A phenylalanine in a loop of the target, a Barstar family protein from Paracoccus, offered an aromatic surface at an otherwise largely acidic and glycine-rich site. An 86-residue minibinder met this site with its third and fourth helices. All structures and changes in binding described here came from computation, not experiment.

Target sequence: MTNSLVTIDGDAIPSWQAFHDTFSTKLGFPDFYGRNMDAWIDCMSSLGDADGGLTSVHLAPGEVLTIRVTDQKALQDRHPDIWAGLVDGAAFVNWRAIESGNRALIALAYHD

Starting binder sequence: PAALLAAIERYERQRGPESALARRLFRRLKDAVESNPDVDKDEIVAIFYDFLDNDDDLDPDERAWKHRNRPEFYKILRKLVKILEQ

Folding the sequences together gives this model.
Amino acid sequence: MTNSLVTIDGDAIPSWQAFHDTFSTKLGFPDFYGRNMDAWIDCMSSLGDADGGLTSVHLAPGEVLTIRVTDQKALQDRHPDIWAGLVDGAAFVNWRAIESGNRALIALAYHD
Amino acid sequence: PAALLAAIERYERQRGPESALARRLFRRLKDAVESNPDVDKDEIVAIFYDFLDNDDDLDPDERAWKHRNRPEFYKILRKLVKILEQ
């Protein structure tokens, strides 16, 4: 259960570089990770596939990865494009999973 | 280099029939390996990034197919890189 929660600090993300550093480190993306939101979506889409090798965190069937974002309002106020990218990326991962007959994979948890 | 080519051929049989884009990717990968037995990770990664990120000249159906299938092709790249790192 604890491997189904990742916490990111919105204050520690002043740039797209930091965004990609944070997620690639915490979720174990490959060293060739493309560092763009299409690549983020591709890696996160594989959360249910232990054999795919795109993440170090793997979800059992029906399990959801909760991404807890601390200091979310600061992130959104200072970097609205990064916040929108995270929200839209998570939504697309979920959309893709549901289109394939599966359940949503990602929940965002944040407070002001 | 024989293990890498065998892996590429296996993925080609699995995914190549799905689209002309997939067939083109696997053709480029085979050509790279056959023309240079010492092909490195950077060359394989570059071929995949051109496939994944280059939407030039794709019609909407081709673009949609590629974007829908990107995660599976990322997994293929990961497995080919693993072979190269042995």
């Amino acid at each position: 259960m604890t491997n189904s929660l990742v916490t990111i600090d919105g204050d520690a993300i002043p740039s797209w570089q930091a965004f990609h550093d944070t997620f690639s480190t915490k979720l174990g993306f490959p060293d060739f990770y493309g560092r763009n939101m299409d690549a983020w979506i591709d890696c996160m889409s594989s959360l249910g596939d232990a054999d795919g090798g795109l993440t170090s965190v793997h979800l059992a069937p029906g399990e959801v990865l909760t991404i807890r974002v601390t200091d979310q309002k600061a992130l959104q106020d200072r970097h609205p494009d990064i916040w929108a990218g995270l929200v839209d990326g998570a939504a697309f991962v979920n959309w893709r999973a549901i289109e394939s007959g599966n359940r949503a994979l990602i929940a965002l948890a944040y407070h002001d | 280099p024989a293990a890498l080519l065998a892996a590429i051929e296996r993925y080609e049989r699995q995914r190549g029939p799905e689209s002309a884009l997939a067939r083109r990717l696997f053709r480029r990968l085979k050509d790279a390996v056959e023309s240079n037995p010492d092909v490195d990770k950077d060359e394989i990664v570059a071929i995949f990034y051109d496939f994944l990120d280059n939407d030039d000249d794709l019609d909407p159906d081709e673009r949609a197919w590629k974007h829908r299938n990107r995660p599976e092709f990322y997994k293929i790249l990961r497995k080919l890189v693993k072979i190269l790192e042995q």

The target's loops supplied F32 and the stretch from D49 to L54, and its helices supplied D38, A39, D42 and R96. Each round edited the baseline, the best binder up to that point, and was judged against it.

Round 1 made R78→E in helix 4, where the arginine lay against target P30, F32 and G53 and hydrogen-bonded to the G53 backbone. The edit was predicted to destabilize the complex severely, and no reliable binding mode emerged. A carboxylate was probably ill-suited to a partly nonpolar patch on an acidic surface.

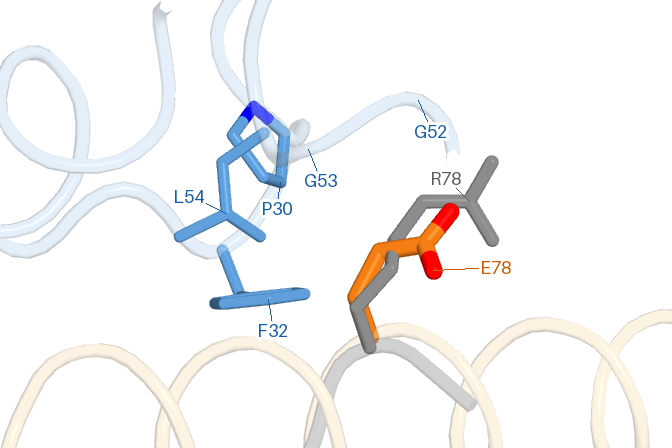
R78→E near target P30, F32 and G53, with the old side chain gray, the new one orange and target residues blue. Here and below, any dashes link polar atoms that lie close in one sampled model; the text follows the consensus of the predictions, so the two can differ.

Round 2 tested R70→N, replacing a helix 4 arginine that rested on target D38 and D42 and formed a salt bridge with D42. The variant was a far poorer predicted binder and could not be placed with confidence. Short, neutral asparagine presumably lacked the reach and charge to engage these aspartates.

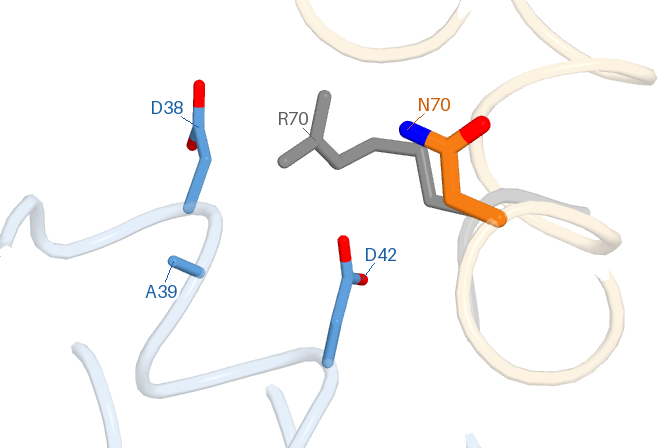
R70→N with target D38, A39 and D42.

In round 3, K75→L replaced a helix 4 lysine that contacted target S46, G52 and L54 and paired with target D49. This was computed to be unfavorable. Leucine touched G53 and L54, while binder R78 shifted from G53 to L54. Nonpolar contact apparently did not make up for the lost salt bridge.

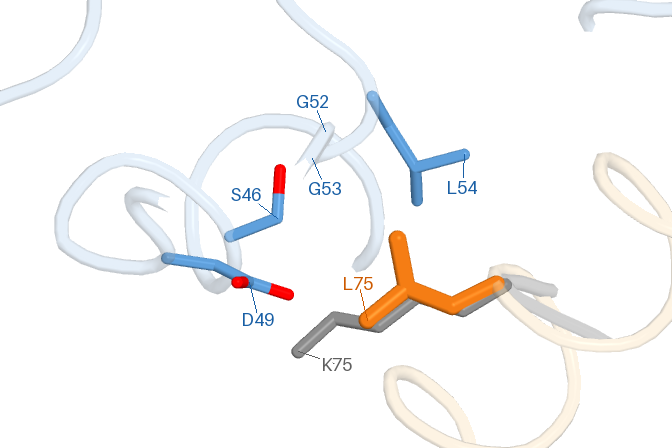
K75→L with target S46, D49, G52, G53 and L54.

Round 4 gave the same salt-bridging lysine a different cationic group, K75→R. The result was far inferior by the score, with no dependable pose. Charge alone was thus insufficient, perhaps because the bulkier guanidinium fitted poorly against the target loop.

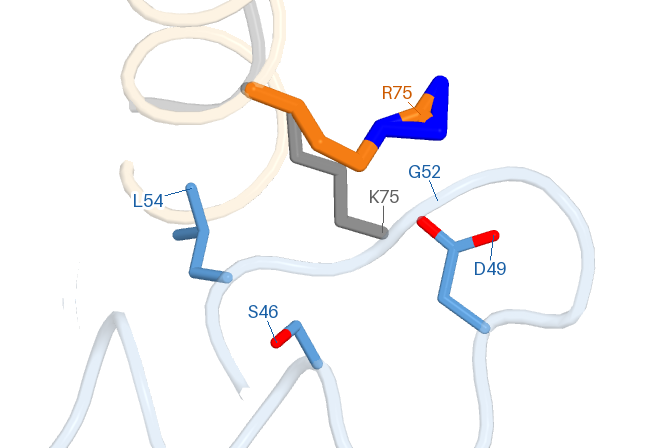
K75→R with target S46, D49, G52 and L54.

Round 5 combined R68→T + R70→I in helix 4. R68 had no consistent target contact, whereas R70 paired with target D42. The edits were computed to be highly unfavorable and left the pose uncertain. Loss of the R70 salt bridge was the likelier cause given round 2, though the edits were not separated.

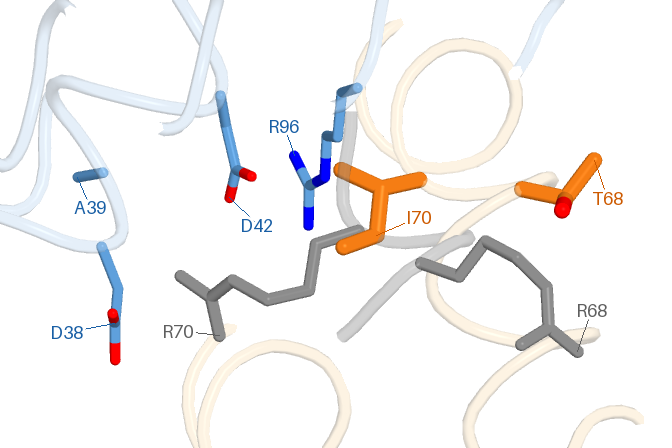
R68→T + R70→I with target D38, A39, D42 and R96.

Round 6 introduced R78→Y at the arginine lying over target P30, F32 and G53. The edit was predicted to stabilize the complex and entered the baseline. Tyrosine kept those neighbors without the hydrogen bond to G53, suggesting that a broad ring against proline, phenylalanine and glycine was worth more than that bond.

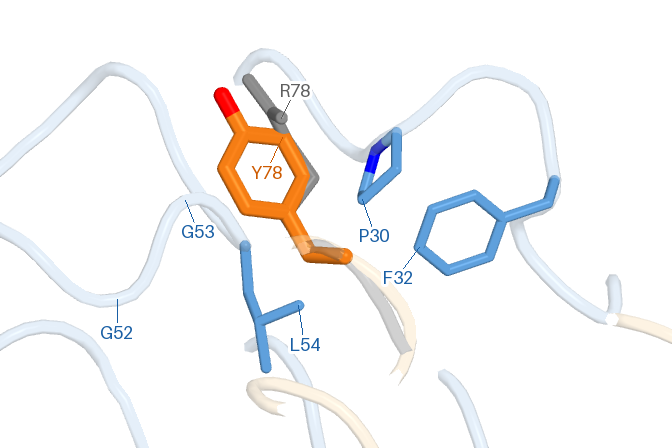
R78→Y with target P30, F32, G52, G53 and L54.

Round 7 applied V45→A + K75→Q. V45, in helix 3, touched target F32, and K75 paired with target D49. This variant was a much poorer predicted binder, with no trustworthy pose. Reduced cover of F32, loss of the charge pair, or both could have been responsible.

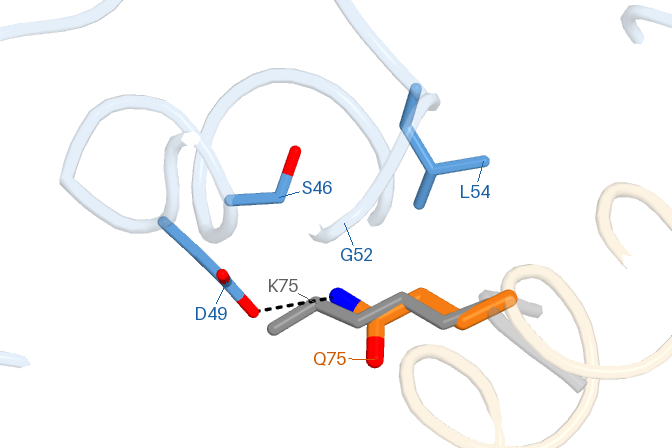
K75→Q with target S46, D49, G52 and L54.

Round 8 enlarged the valine beside target F32 through V45→I. Predicted binding was essentially unchanged, and the baseline was retained. Isoleucine still touched F32, while the salt bridge from binder K41 to target D31 disappeared. The position seemed to accept an extra carbon without net benefit.

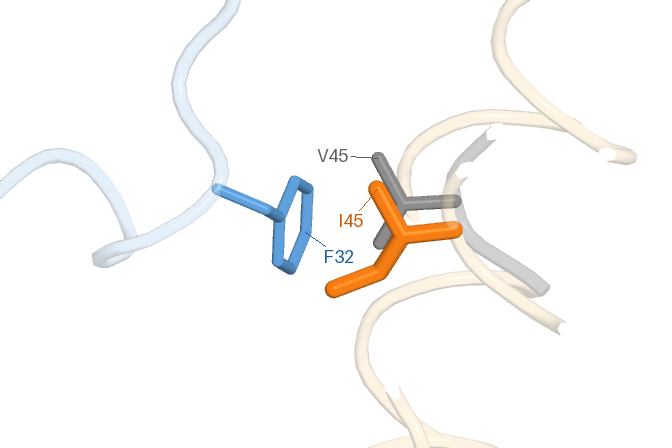
V45→I with target F32.

Round 9 paired R70→K + Y78→H, altering the arginine on target D38 and D42 and the tyrosine on target P30, F32 and G53. Together they were predicted to destabilize the complex strongly. Lysine kept the D42 salt bridge but left D38. Histidine kept the tyrosine's neighbors and hydrogen-bonded to the G53 backbone, while binder Y74 lost its bond to target G34. Both new side chains were smaller, so reduced coverage may have contributed.

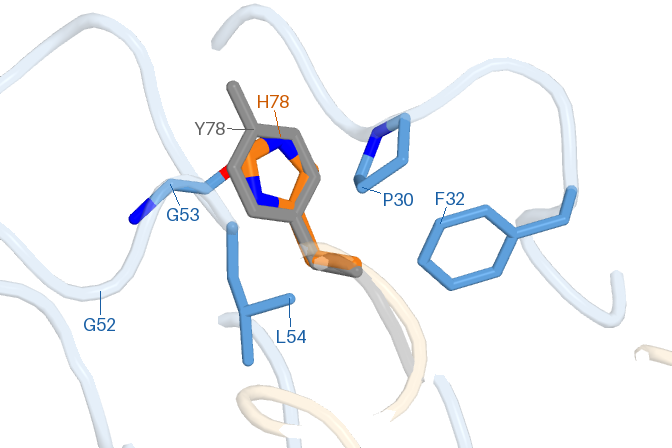
Y78→H with target P30, F32, G52, G53 and L54.

Round 10 made H67→N + P71→A in helix 4. The H67 backbone had hydrogen-bonded to target R96, and P71 had touched target D42 and R96. The score scarcely moved, and neither edit was kept. N67 only grazed R96, and A71 retained just D42, implying that contact with R96 was peripheral.

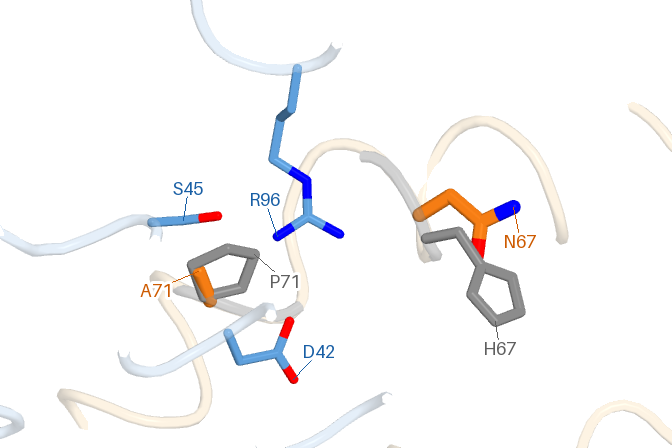
H67→N + P71→A with target D42, S45 and R96.

In round 11, P71→L + Y78→H changed the proline beside target D42 and R96 and the tyrosine over the target's F32 patch. The combination was inferior by the score. Leucine touched D42 and S45, and histidine exchanged G53 for L54. Binder H67 lost its bond to R96, and binder K75 lay less closely against target D49. The smaller, more polar ring was a plausible liability, but it was never tested alone.

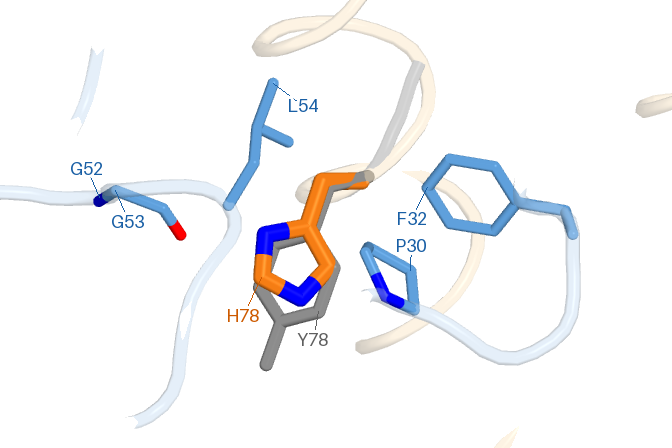
Y78→H with target P30, F32, G52, G53 and L54.

Round 12 tested H67→Y + Y74→P. H67 bonded to target R96, while Y74, in helix 4, contacted target F32, A39, D42 and L54 and hydrogen-bonded to the G34 backbone. The pair was computed to be roughly neutral and was not adopted. Y67 reached target F92, P74 kept only D42 and L54, and binder P71 lost D42. Because proline also tends to disrupt helices, the contacts did not readily explain this tolerance.

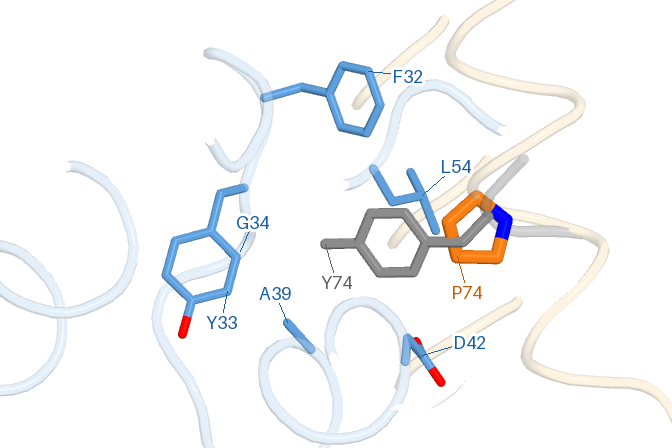
Y74→P with target F32, Y33, G34, A39, D42 and L54.

Round 13 introduced R70→Y + K75→Y at the residues paired with target D42 and D49, respectively. A large destabilization was predicted, and the binder had no well-defined placement. Neutral rings probably could not substitute for cations facing these carboxylates.

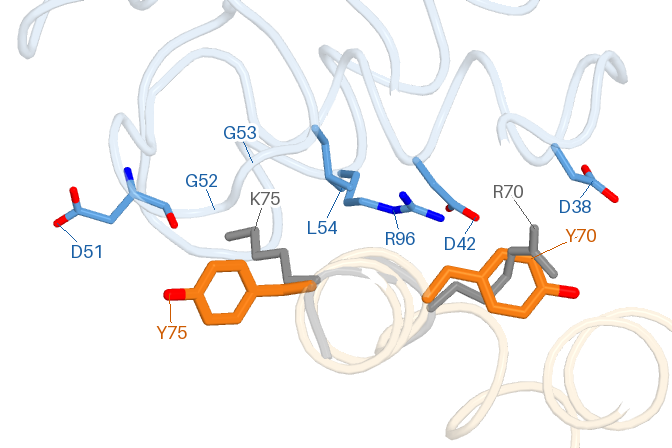
R70→Y + K75→Y, laid onto the baseline's pose, with target D38, D42, G52, L54 and R96.

Round 14 combined R70→Y + Y74→H, replacing the arginine on target D38 and D42 and the tyrosine between target F32 and D42. The variant was far inferior by the score and lacked a reliable pose. Since position 74 had tolerated proline in round 12, suspicion fell mainly on the loss of R70.

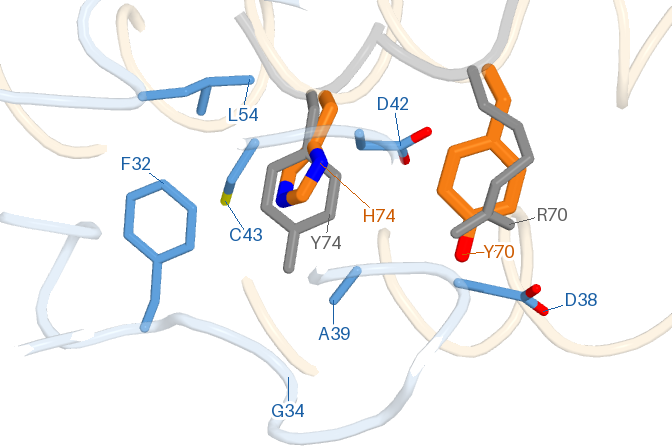
R70→Y + Y74→H with target F32, G34, D38, A39 and D42.

Round 15 applied Y78→F + K79→Y. Y78 covered target P30, F32 and G53, and its neighbor K79 hydrogen-bonded to the backbone of target D51. The edits were computed to be strongly unfavorable. F78 preserved the ring contacts, and Y79 bonded to D51 and the G52 backbone, but binder H67 lost R96 and binder K75 lost G52. The cost may have come from the missing hydroxyl at 78 or the missing positive charge near D51.

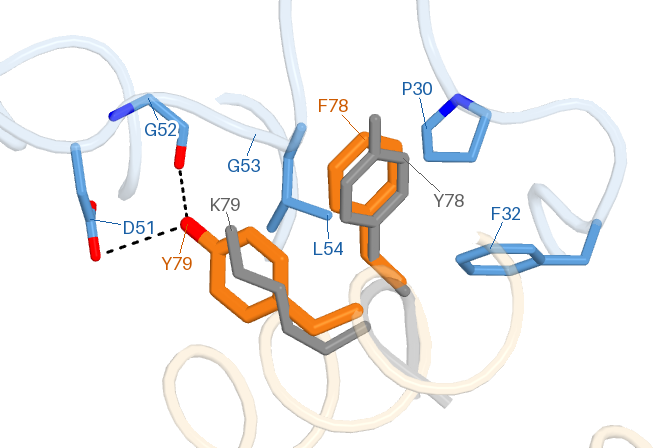
Y78→F + K79→Y with target P30, F32, D51, G52, G53 and L54.

Round 16 made the single edit Y74→V at the tyrosine that spanned target F32, A39, D42 and L54 and bonded to G34. Predicted binding was comparable, so the baseline stood. Valine retained F32, D42 and L54, while binder Y49 lost its hydrogen bond to the F32 backbone. A smaller nonpolar group evidently sufficed, despite the tyrosine's extensive contacts.

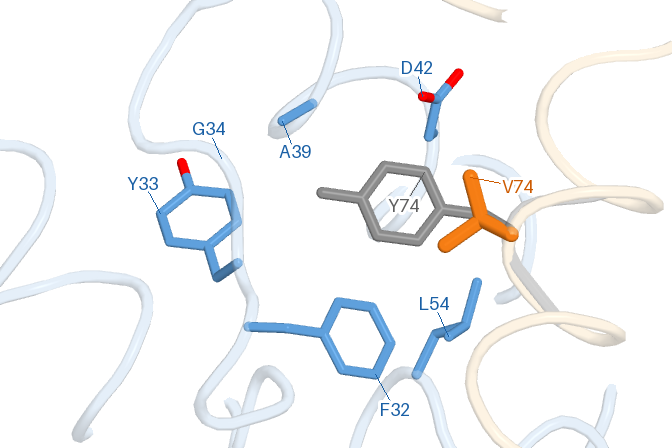
Y74→V with target F32, Y33, G34, A39, D42 and L54.

In round 17, R70→G + K79→H replaced the residues engaging target D38 and D42 and the backbone of target D51. This yielded a much poorer predicted binder. Glycine made only marginal contact with D42, as did histidine with D51 and G52. Both edits removed positive charge from an acidic interface, and glycine may also have loosened the helix.

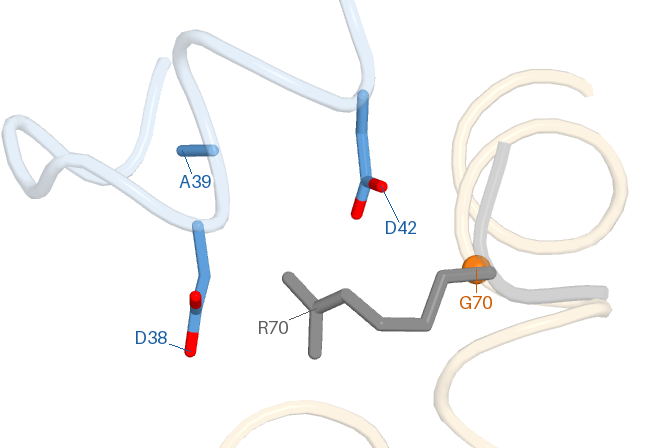
R70→G with target D38, A39 and D42.

Round 18 edited helix 3 with Y49→D + D53→F. Binder Y49 had hydrogen-bonded to the backbone of target F32 and G34, and binder D53 had sat near the like charge of target D38. The pair was predicted to stabilize the complex greatly and was carried into the baseline. The new aspartate made no persistent contact, whereas F53 lay against target N36, D38 and A39. Binder R70 gained a salt bridge to D38, and binder Y74 reached target C43. Exchanging repulsion for packing was the likely benefit, although neither edit was isolated.

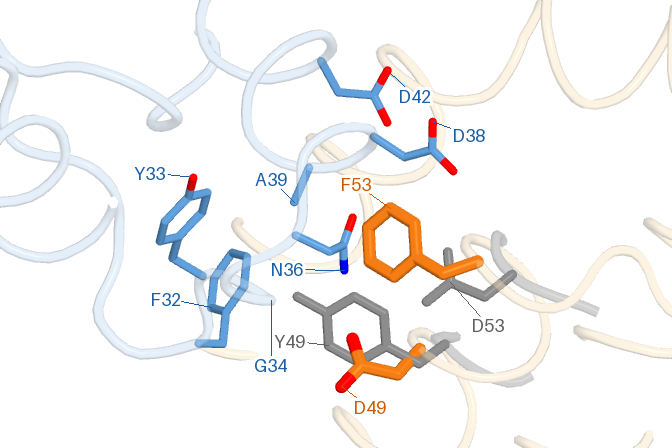
Y49→D + D53→F with target F32, G34, N36, D38 and A39.

Round 19 tested L77→M at a helix 4 leucine resting on target F32. The edit was computed to be highly unfavorable. Methionine still touched F32, and binder F53 lost contact with target N36. These small differences did not account for so large an effect, though leucine's branched shape may have fitted the ring better.

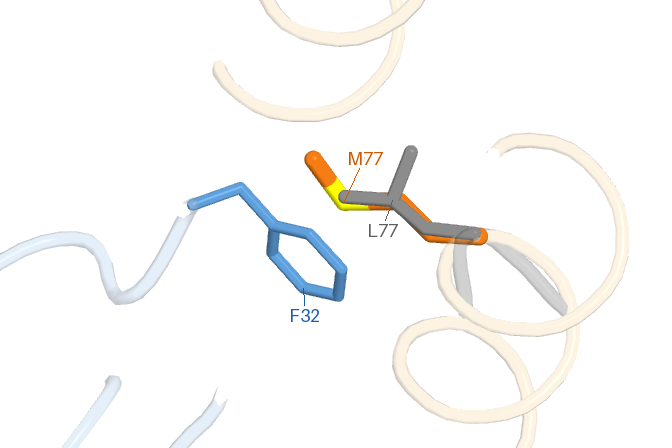
L77→M with target F32.

The best design was that of round 18, carrying Y49→D + D53→F + R78→Y. It was a far better predicted binder than the starting design, and its interface was modelled with confidence.

Final binder sequence: PAALLAAIERYERQRGPESALARRLFRRLKDAVESNPDVDKDEIVAIFDDFLFNDDDLDPDERAWKHRNRPEFYKILYKLVKILEQ

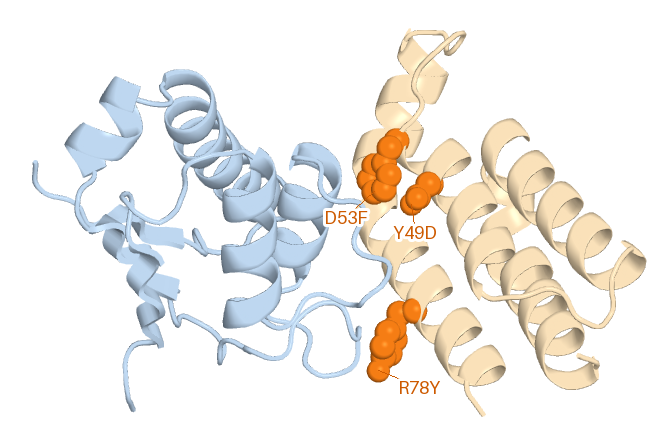
The final complex, with the target pale blue, the binder pale orange and side chains that differ from the start as orange spheres.

For this target, the predictions favored nonpolar cover of F32 together with specific cations facing the aspartates. Around F32, they favored binder leucine at 77, tyrosine at 78 and valine or isoleucine at 45, while position 74 accepted tyrosine or valine. They favored arginine at binder position 70, facing target D38 and D42, and lysine at 75, facing target D49; every variant that altered either fared worse. Lysine at 79 was also preferred, though it was changed only alongside other edits. Phenylalanine at binder position 53, against target N36, D38 and A39, was favored together with aspartate at 49, while positions 67 and 71 appeared more forgiving. The predictions argued against acidic side chains near target D38 or at binder position 78, and against assuming that similar residues, such as arginine for K75 or methionine for L77, were interchangeable.